Interviewer: Which surface of the target, a bacterial YafQ family addiction module toxin, does this nanobody cover?

Target: MLKPVNTKQFEKDFKLSVKRGKNTSKLKRVIVMLVNEEVLAPRYNDHKLSGIFKLRRECHIEPDWLLIYKIEEEVIIFERTGSHSDLFK

Starting nanobody: DVQLVESGGGLVQPGGSLRLSCAASGFTLSSYTMGWFRQAPGKEREFIGAIHYAVDMTFYAISEKGRFTISRDNSKNTLYLQMNSLRPEDTAVYYCAKMEVNERRGSRAYIYWGQGTLVTVSS

Predicted starting complex, target first:
């Protein structure tokens, strides 16, 4: 089981998702699976990122609702969540 | 200054209950992931669980039958660990922990914890 932490930007991103009326239960279910080190089902399209997000992973809460995270030594760091356009402008 | 002061440890009989407290100062407890660790004699420090503040969820690494409960009181800036059905193998120094991310060079996790409080479970 991983130790869950987050960046300040993730906190802002999550608050924005709530303000926009996103179903936060979907995000929380994915977070639980990741913290428990479960393999995500194919529909989440979990994969590694490159470029400025090298060493990070991305999964899809919904087709255009992303979660960006990093695993480091039994810690999971939630870094960003939101749409492609919000995260990759 | 970040300070974490654990209290409430002591001697308790097997099957007993104990509530540990962690008074936080120098930061707002509800703005960080807060958790508990323990270290038994001759063993490595073990993660017990944490409250993840941003999504307001509690996670437990040691989930043997749900004997432990983590909670907080934001008005007192205090974290709690309720321990029930205690066993001799729960004897350890218990540490409160603040967990945060150092974002300077691509995000690294940092765990800050206090001096600990001793729990002894014995007849």
């Amino acid at each position: 089981m991983l130790k869950p932490v987050n960046t300040k930007q993730f906190e802002k991103d999550f608050k924005l998702s709530v303000k926009r009326g996103k179903n936060t239960s979907k995000l929380k279910r994915v977070i639980v699976m990741l913290v428990n080190e479960e393999v995500l089902a194919p529909r989440y399209n979990d994969h590694k990122l490159s470029g400025i997000f090298k060493l990070r992973r991305e999964c899809h809460i919904e087709p255009d609702w992303l979660l960006i995270y990093k695993i480091e030594e039994e810690v999971i760091i939630f870094e960003r969540t939101g749409s492609h356009s919000d995260l990759f402008k | 200054d970040v300070q974490l002061v654990e209290s409430g440890g002591g001697l308790v009989q097997p099957g007993g209950s104990l509530r540990l407290s962690c008074a936080a100062s120098g930061f707002t407890l509800s703005s960080y992931t807060m958790g508990w660790f323990r270290q038994a004699p001759g063993k490595e420090r073990e993660f017990i669980g944490a409250i993840h503040y941003a999504v307001d969820m509690t996670f437990y690494a040691i989930s043997e039958k749900g004997r432990f409960t983590i909670s907080r009181d934001n008005s007192k800036n205090t974290l709690y660990l309720q321990m029930n059905s205690l066993r001799p193998e729960d004897t350890a120094v218990y540490y409160c922990a603040k967990m945060e991310v150092n974002e300077r060079r691509g995000s690294r996790a940092y765990i800050y914890w206090g001096q600990g409080t001793l729990v002894t479970v014995s007849s």

Designer: It covers the toxin's first strand, Lys3 to Asn6, with CDR2 reaching the neighboring helices and CDR3 the adjacent strands. Numbering is sequential along each chain, not by an antibody scheme. Structures and outcomes alike are computed predictions, not laboratory measurements.

Interviewer: Each round edits the best design so far, the parent sequence. What does T33W/H52I/G106Y do?

Designer: Binder Thr33, His52 and Gly106 hydrogen-bond to target Pro4, Asn6 and Lys70, respectively. Predicted binding is far weaker. All three bonds vanish, as do those of binder Tyr53. Trp33 lies against the strand, but packing probably cannot repay the lost bonds.

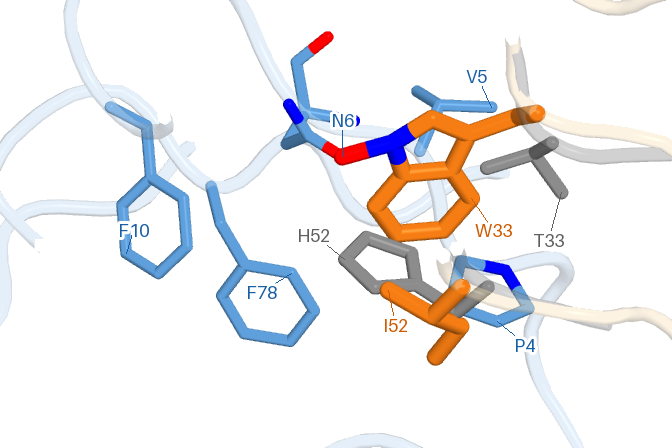
H52I and T33W near target Pro4, Val5 and Asn6, with old side chains gray, new ones orange and target residues blue. These views use one predicted model apiece and draw its polar contacts as dashes; the text goes by what most predictions agree on, which may be fewer bonds.

Interviewer: And F59L/G106K/I111V?

Designer: Binder Phe59 covers target Met1, Pro4, Val32 and Val35, while Gly106 and Ile111 meet target Lys70 and Lys3. Predicted affinity decreases sharply. No reliable pose emerges, so contacts cannot explain why.

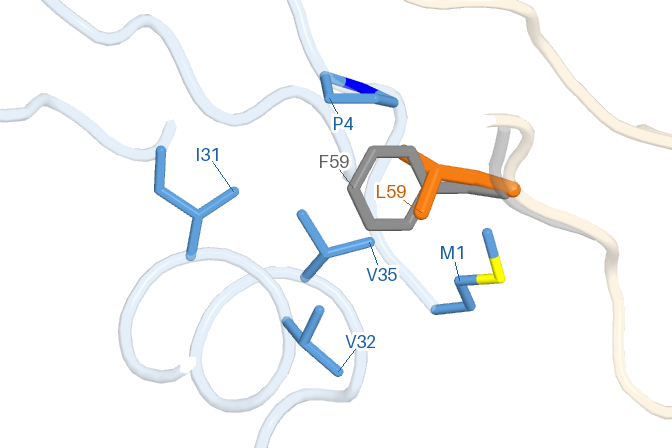
F59L overlaid on the parent pose, near target Met1, Pro4 and Val35.

Interviewer: What about T33S alone?

Designer: Binder Thr33 bonds to the backbone of target Pro4. Predicted binding is much weaker. Serine keeps that bond and adds contact with target Val5, so the contacts leave this unexplained. Perhaps threonine's methyl group steadies the loop.

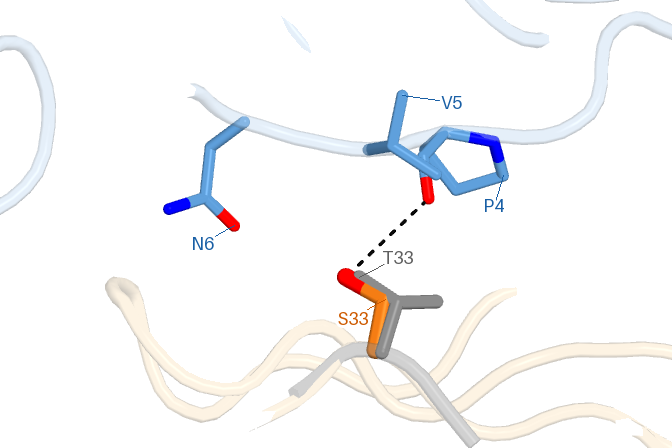
T33S beside target Pro4, Val5 and Asn6.

Interviewer: How does A54I/V55G/R108E fare?

Designer: Binder Ala54 touches target Phe10, Val55 meets target Phe10, Phe14 and Lys28, and Arg108 pairs with target Glu72. The set is predicted to diminish binding greatly, and its pose is uncertain. Lost packing and charge repulsion are plausible, inseparable causes.

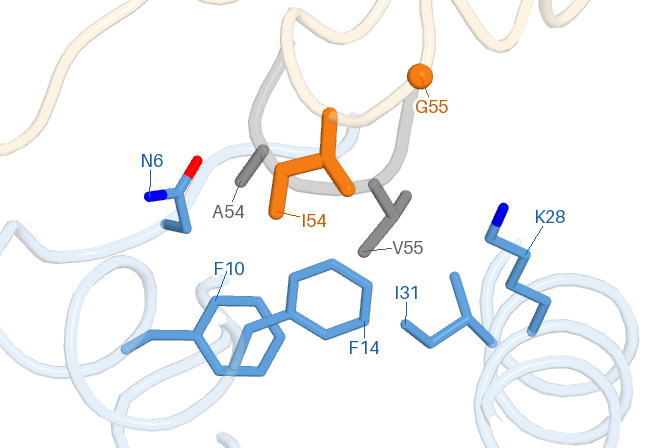
A54I and V55G overlaid on the parent pose, near target Phe10, Phe14 and Lys28.

Interviewer: And F59L by itself?

Designer: The binder's ring spans target Met1, Pro4, Val32 and Val35. Predicted affinity decreases steeply. Leucine reaches only Pro4 and Val35, and seems too small for this broad hydrophobic patch.

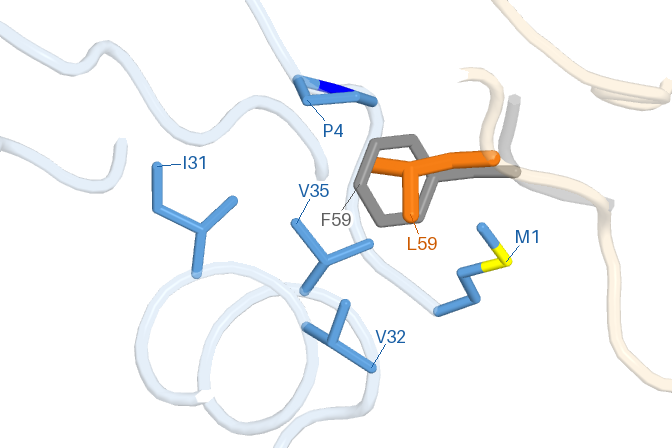
F59L among target Met1, Pro4, Val32 and Val35.

Interviewer: What happens with T33H?

Designer: This replaces the binder threonine bonded to target Pro4. Predicted binding is far weaker, with no dependable pose to inspect. Since smaller and larger residues both lose, the site may need threonine's particular shape.

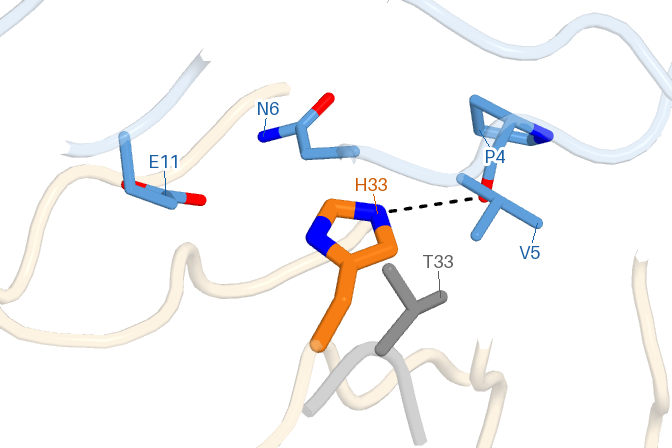
T33H near target Pro4, Val5 and Asn6.

Interviewer: And Y53W/F59V/G106Q?

Designer: Binder Tyr53 bonds to target Asn6 and Glu11, Phe59 covers the hydrophobic patch, and Gly106 bonds to target Lys70. Predicted affinity decreases greatly. Trp53 keeps only Glu11, Val59 reaches only target Val32 and Val35, and Gln106 has no stable partner. Binder Thr33 also loses its bond, so several losses probably add up.

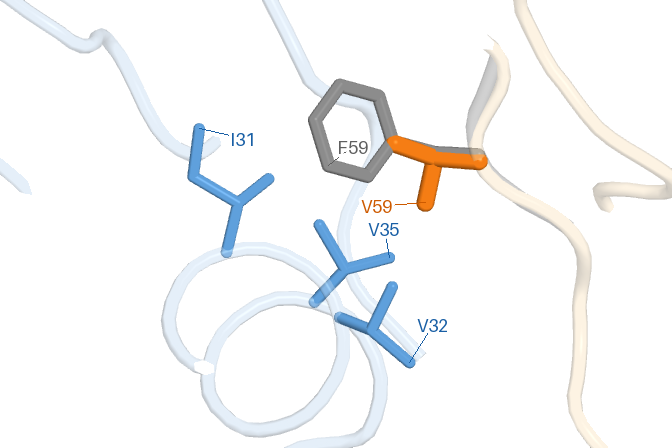
F59V near target Ile31, Val32 and Val35, with the parent overlaid on the new pose.

Interviewer: What does A109P do?

Designer: Binder Ala109 rests against target Val75. Predicted affinity increases, and this becomes the parent sequence. Proline keeps Val75 and adds target Glu72, while binder Met99 gains target Val5. The ring likely offers more surface and may stiffen CDR3.

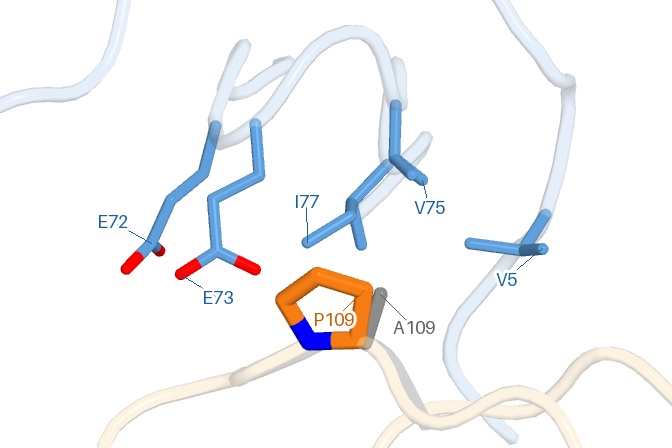
A109P beside target Glu72, Val75 and Ile77.

Interviewer: How about M57L/E100D/S107N?

Designer: Binder Met57 lies against target Lys28, Glu100 grazes target Val5, and Ser107 bonds to target Glu79. Predicted binding is stronger, and all three replacements carry forward. Leu57 keeps Lys28 and Asp100 stays peripheral. Asn107 retains the Glu79 bond, meets target Thr7 and bonds through its backbone to target Lys70. These additions may help, but no variant isolates them.

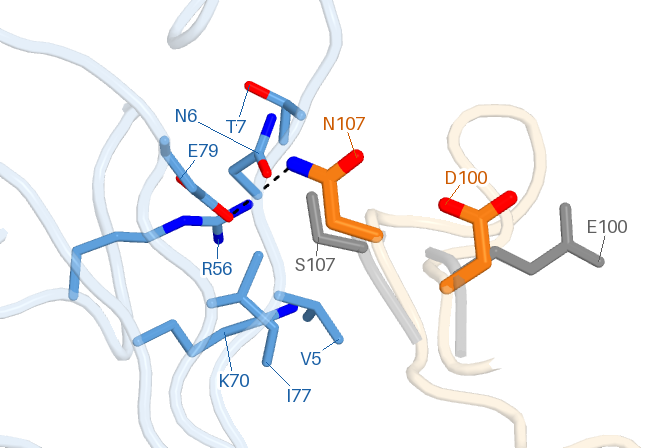
S107N and E100D near target Val5, Thr7, Lys70 and Glu79.

Interviewer: And A54P?

Designer: In this parent sequence, binder Ala54 only brushes target Asn6, Phe10 and Phe14. Predicted binding is weaker. Proline contacts target Phe10, Glu11 and Phe14, but binder Thr33 and Tyr53 lose hydrogen bonds. Its constrained backbone may shift those neighbors.

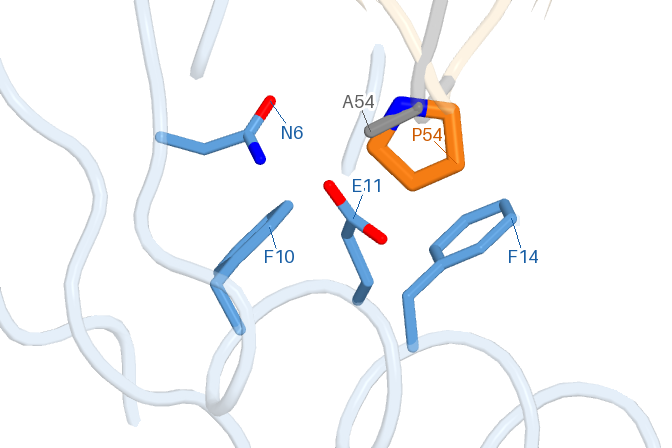
A54P facing target Phe10, Glu11 and Phe14.

Interviewer: And A54V?

Designer: It replaces the same loosely touching alanine and is predicted to boost binding, so it joins the parent sequence. Valine reaches the same three target residues as proline, but those hydrogen bonds survive, and binder Tyr53 regains a bond to target Asn6. Although binder Asn107 loses its Lys70 bond, valine apparently fills the gap without straining CDR2.

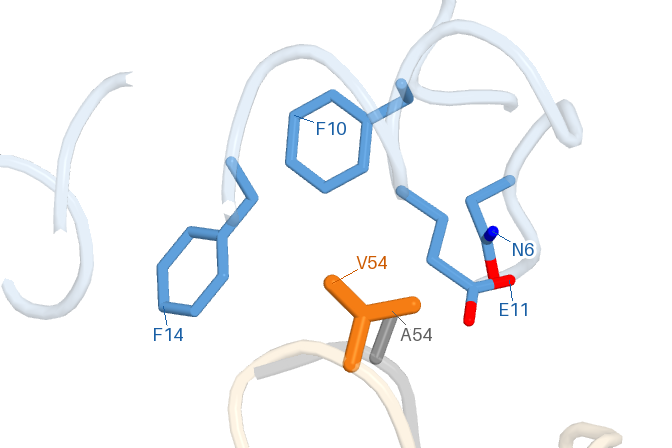
A54V facing target Phe10, Glu11 and Phe14.

Interviewer: What about Y53K?

Designer: Binder Tyr53 both leans on and bonds to target Asn6 and Glu11. Predicted affinity decreases. Lysine forms a salt bridge with Glu11 but abandons Asn6, suggesting that one charge pair is worth less than engaging both residues.

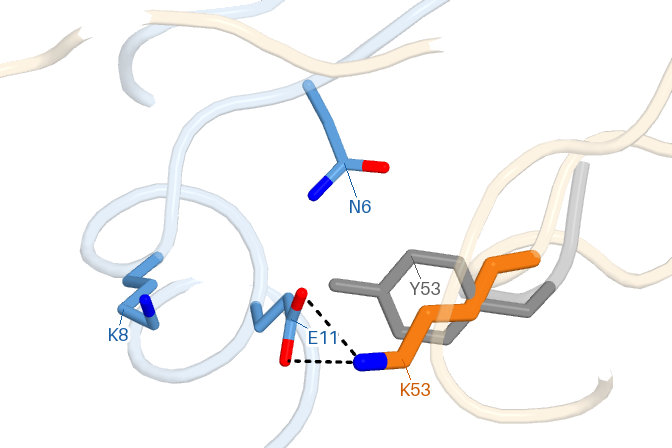
Y53K near target Asn6, Lys8 and Glu11.

Interviewer: How does M99D fare?

Designer: Binder Met99 lies across target Lys3 and Val5. The replacement is predicted to diminish binding. Aspartate keeps only Val5, forming no salt bridge with Lys3, and binder Val101 loses target Val5 and Ile77. A long nonpolar chain probably suits this strand better.

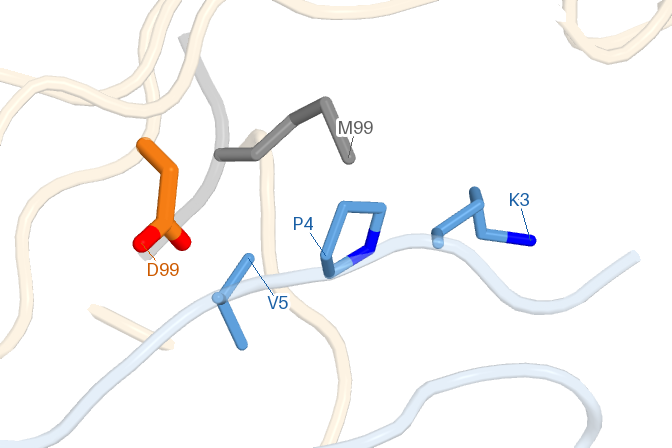
M99D beside target Lys3, Pro4 and Val5.

Interviewer: And H52I/M99W/I111M?

Designer: Binder His52 lines target Pro4 to Asn6, Met99 touches target Lys3 and Val5, and Ile111 also meets Lys3. Predicted binding is far weaker. Trp99 keeps both partners, but Ile52 retains only Pro4 and Met111 makes no lasting contact. Losing histidine's bond to Asn6 may matter, though H52I never appears alone.

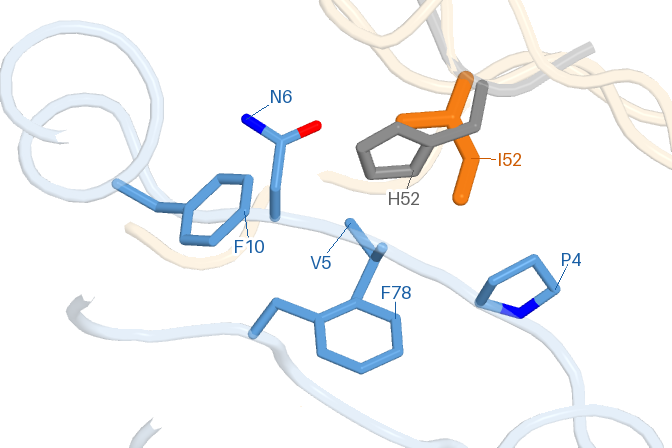
H52I near target Pro4, Val5 and Asn6.

Interviewer: What does V55L do?

Designer: Binder Val55 touches target Phe10, Phe14 and Lys28. Predicted affinity is essentially unchanged, so the parent sequence stays. Leucine trades packing against Lys28 for target Ile31 while keeping both rings and the backbone bond to Lys28, apparently an even exchange.

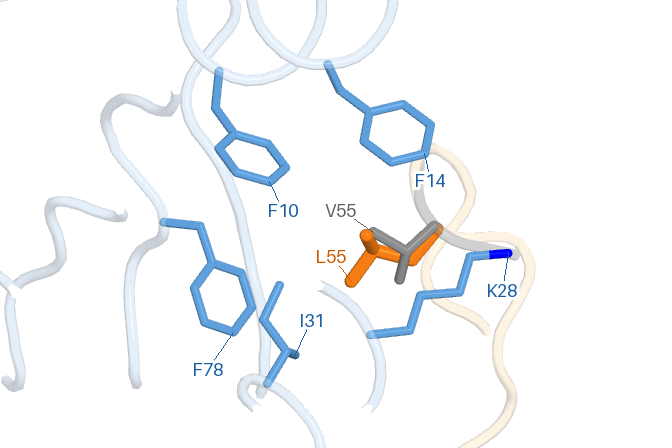
V55L among target Phe10, Phe14, Lys28 and Ile31.

Interviewer: And V54R?

Designer: Binder Val54 sits against target Phe10, Glu11 and Phe14. Predicted affinity decreases sharply. There is no trustworthy pose, but a long, charged side chain may fit poorly against those aromatic rings.

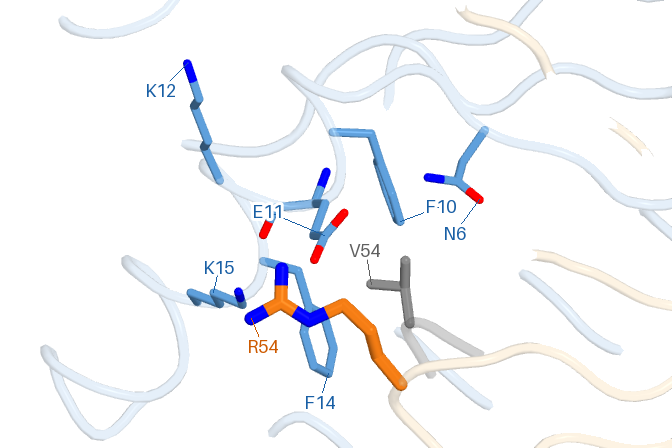
V54R overlaid on the parent pose, near target Phe10, Glu11 and Phe14.

Interviewer: Which design is best overall?

Designer: The one carrying A54V/M57L/E100D/S107N/A109P. Its predicted binding is far stronger than the starting nanobody's, and its interface is modelled with confidence.

Its sequence: DVQLVESGGGLVQPGGSLRLSCAASGFTLSSYTMGWFRQAPGKEREFIGAIHYVVDLTFYAISEKGRFTISRDNSKNTLYLQMNSLRPEDTAVYYCAKMDVNERRGNRPYIYWGQGTLVTVSS

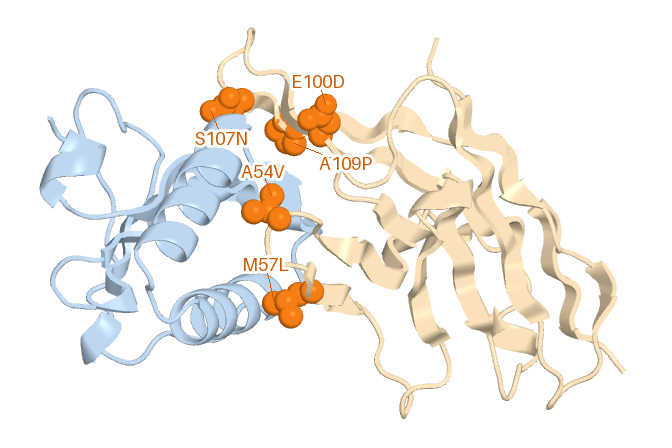
The whole complex, with the target pale blue, the binder pale orange and changed side chains as orange spheres.

Interviewer: So what does this target want from a binder?

Designer: Along the target's first strand, the predictions favor hydrogen bonds from binder Thr33, Tyr53 and probably His52, with nonpolar Met99 alongside. Against the helices, they favor the broad ring of binder Phe59, valine at 54, and valine or leucine at 55. In CDR3, they favor Pro109 against target Val75, and Asn107 near target Glu79, at least in combination with binder Leu57 and Asp100.

They disfavor shrinking binder Phe59, replacing Thr33 even with serine, and putting proline at 54. The charged replacements tried at 53, 54 and 99 all weaken predicted binding, even with an opposite charge nearby on the target.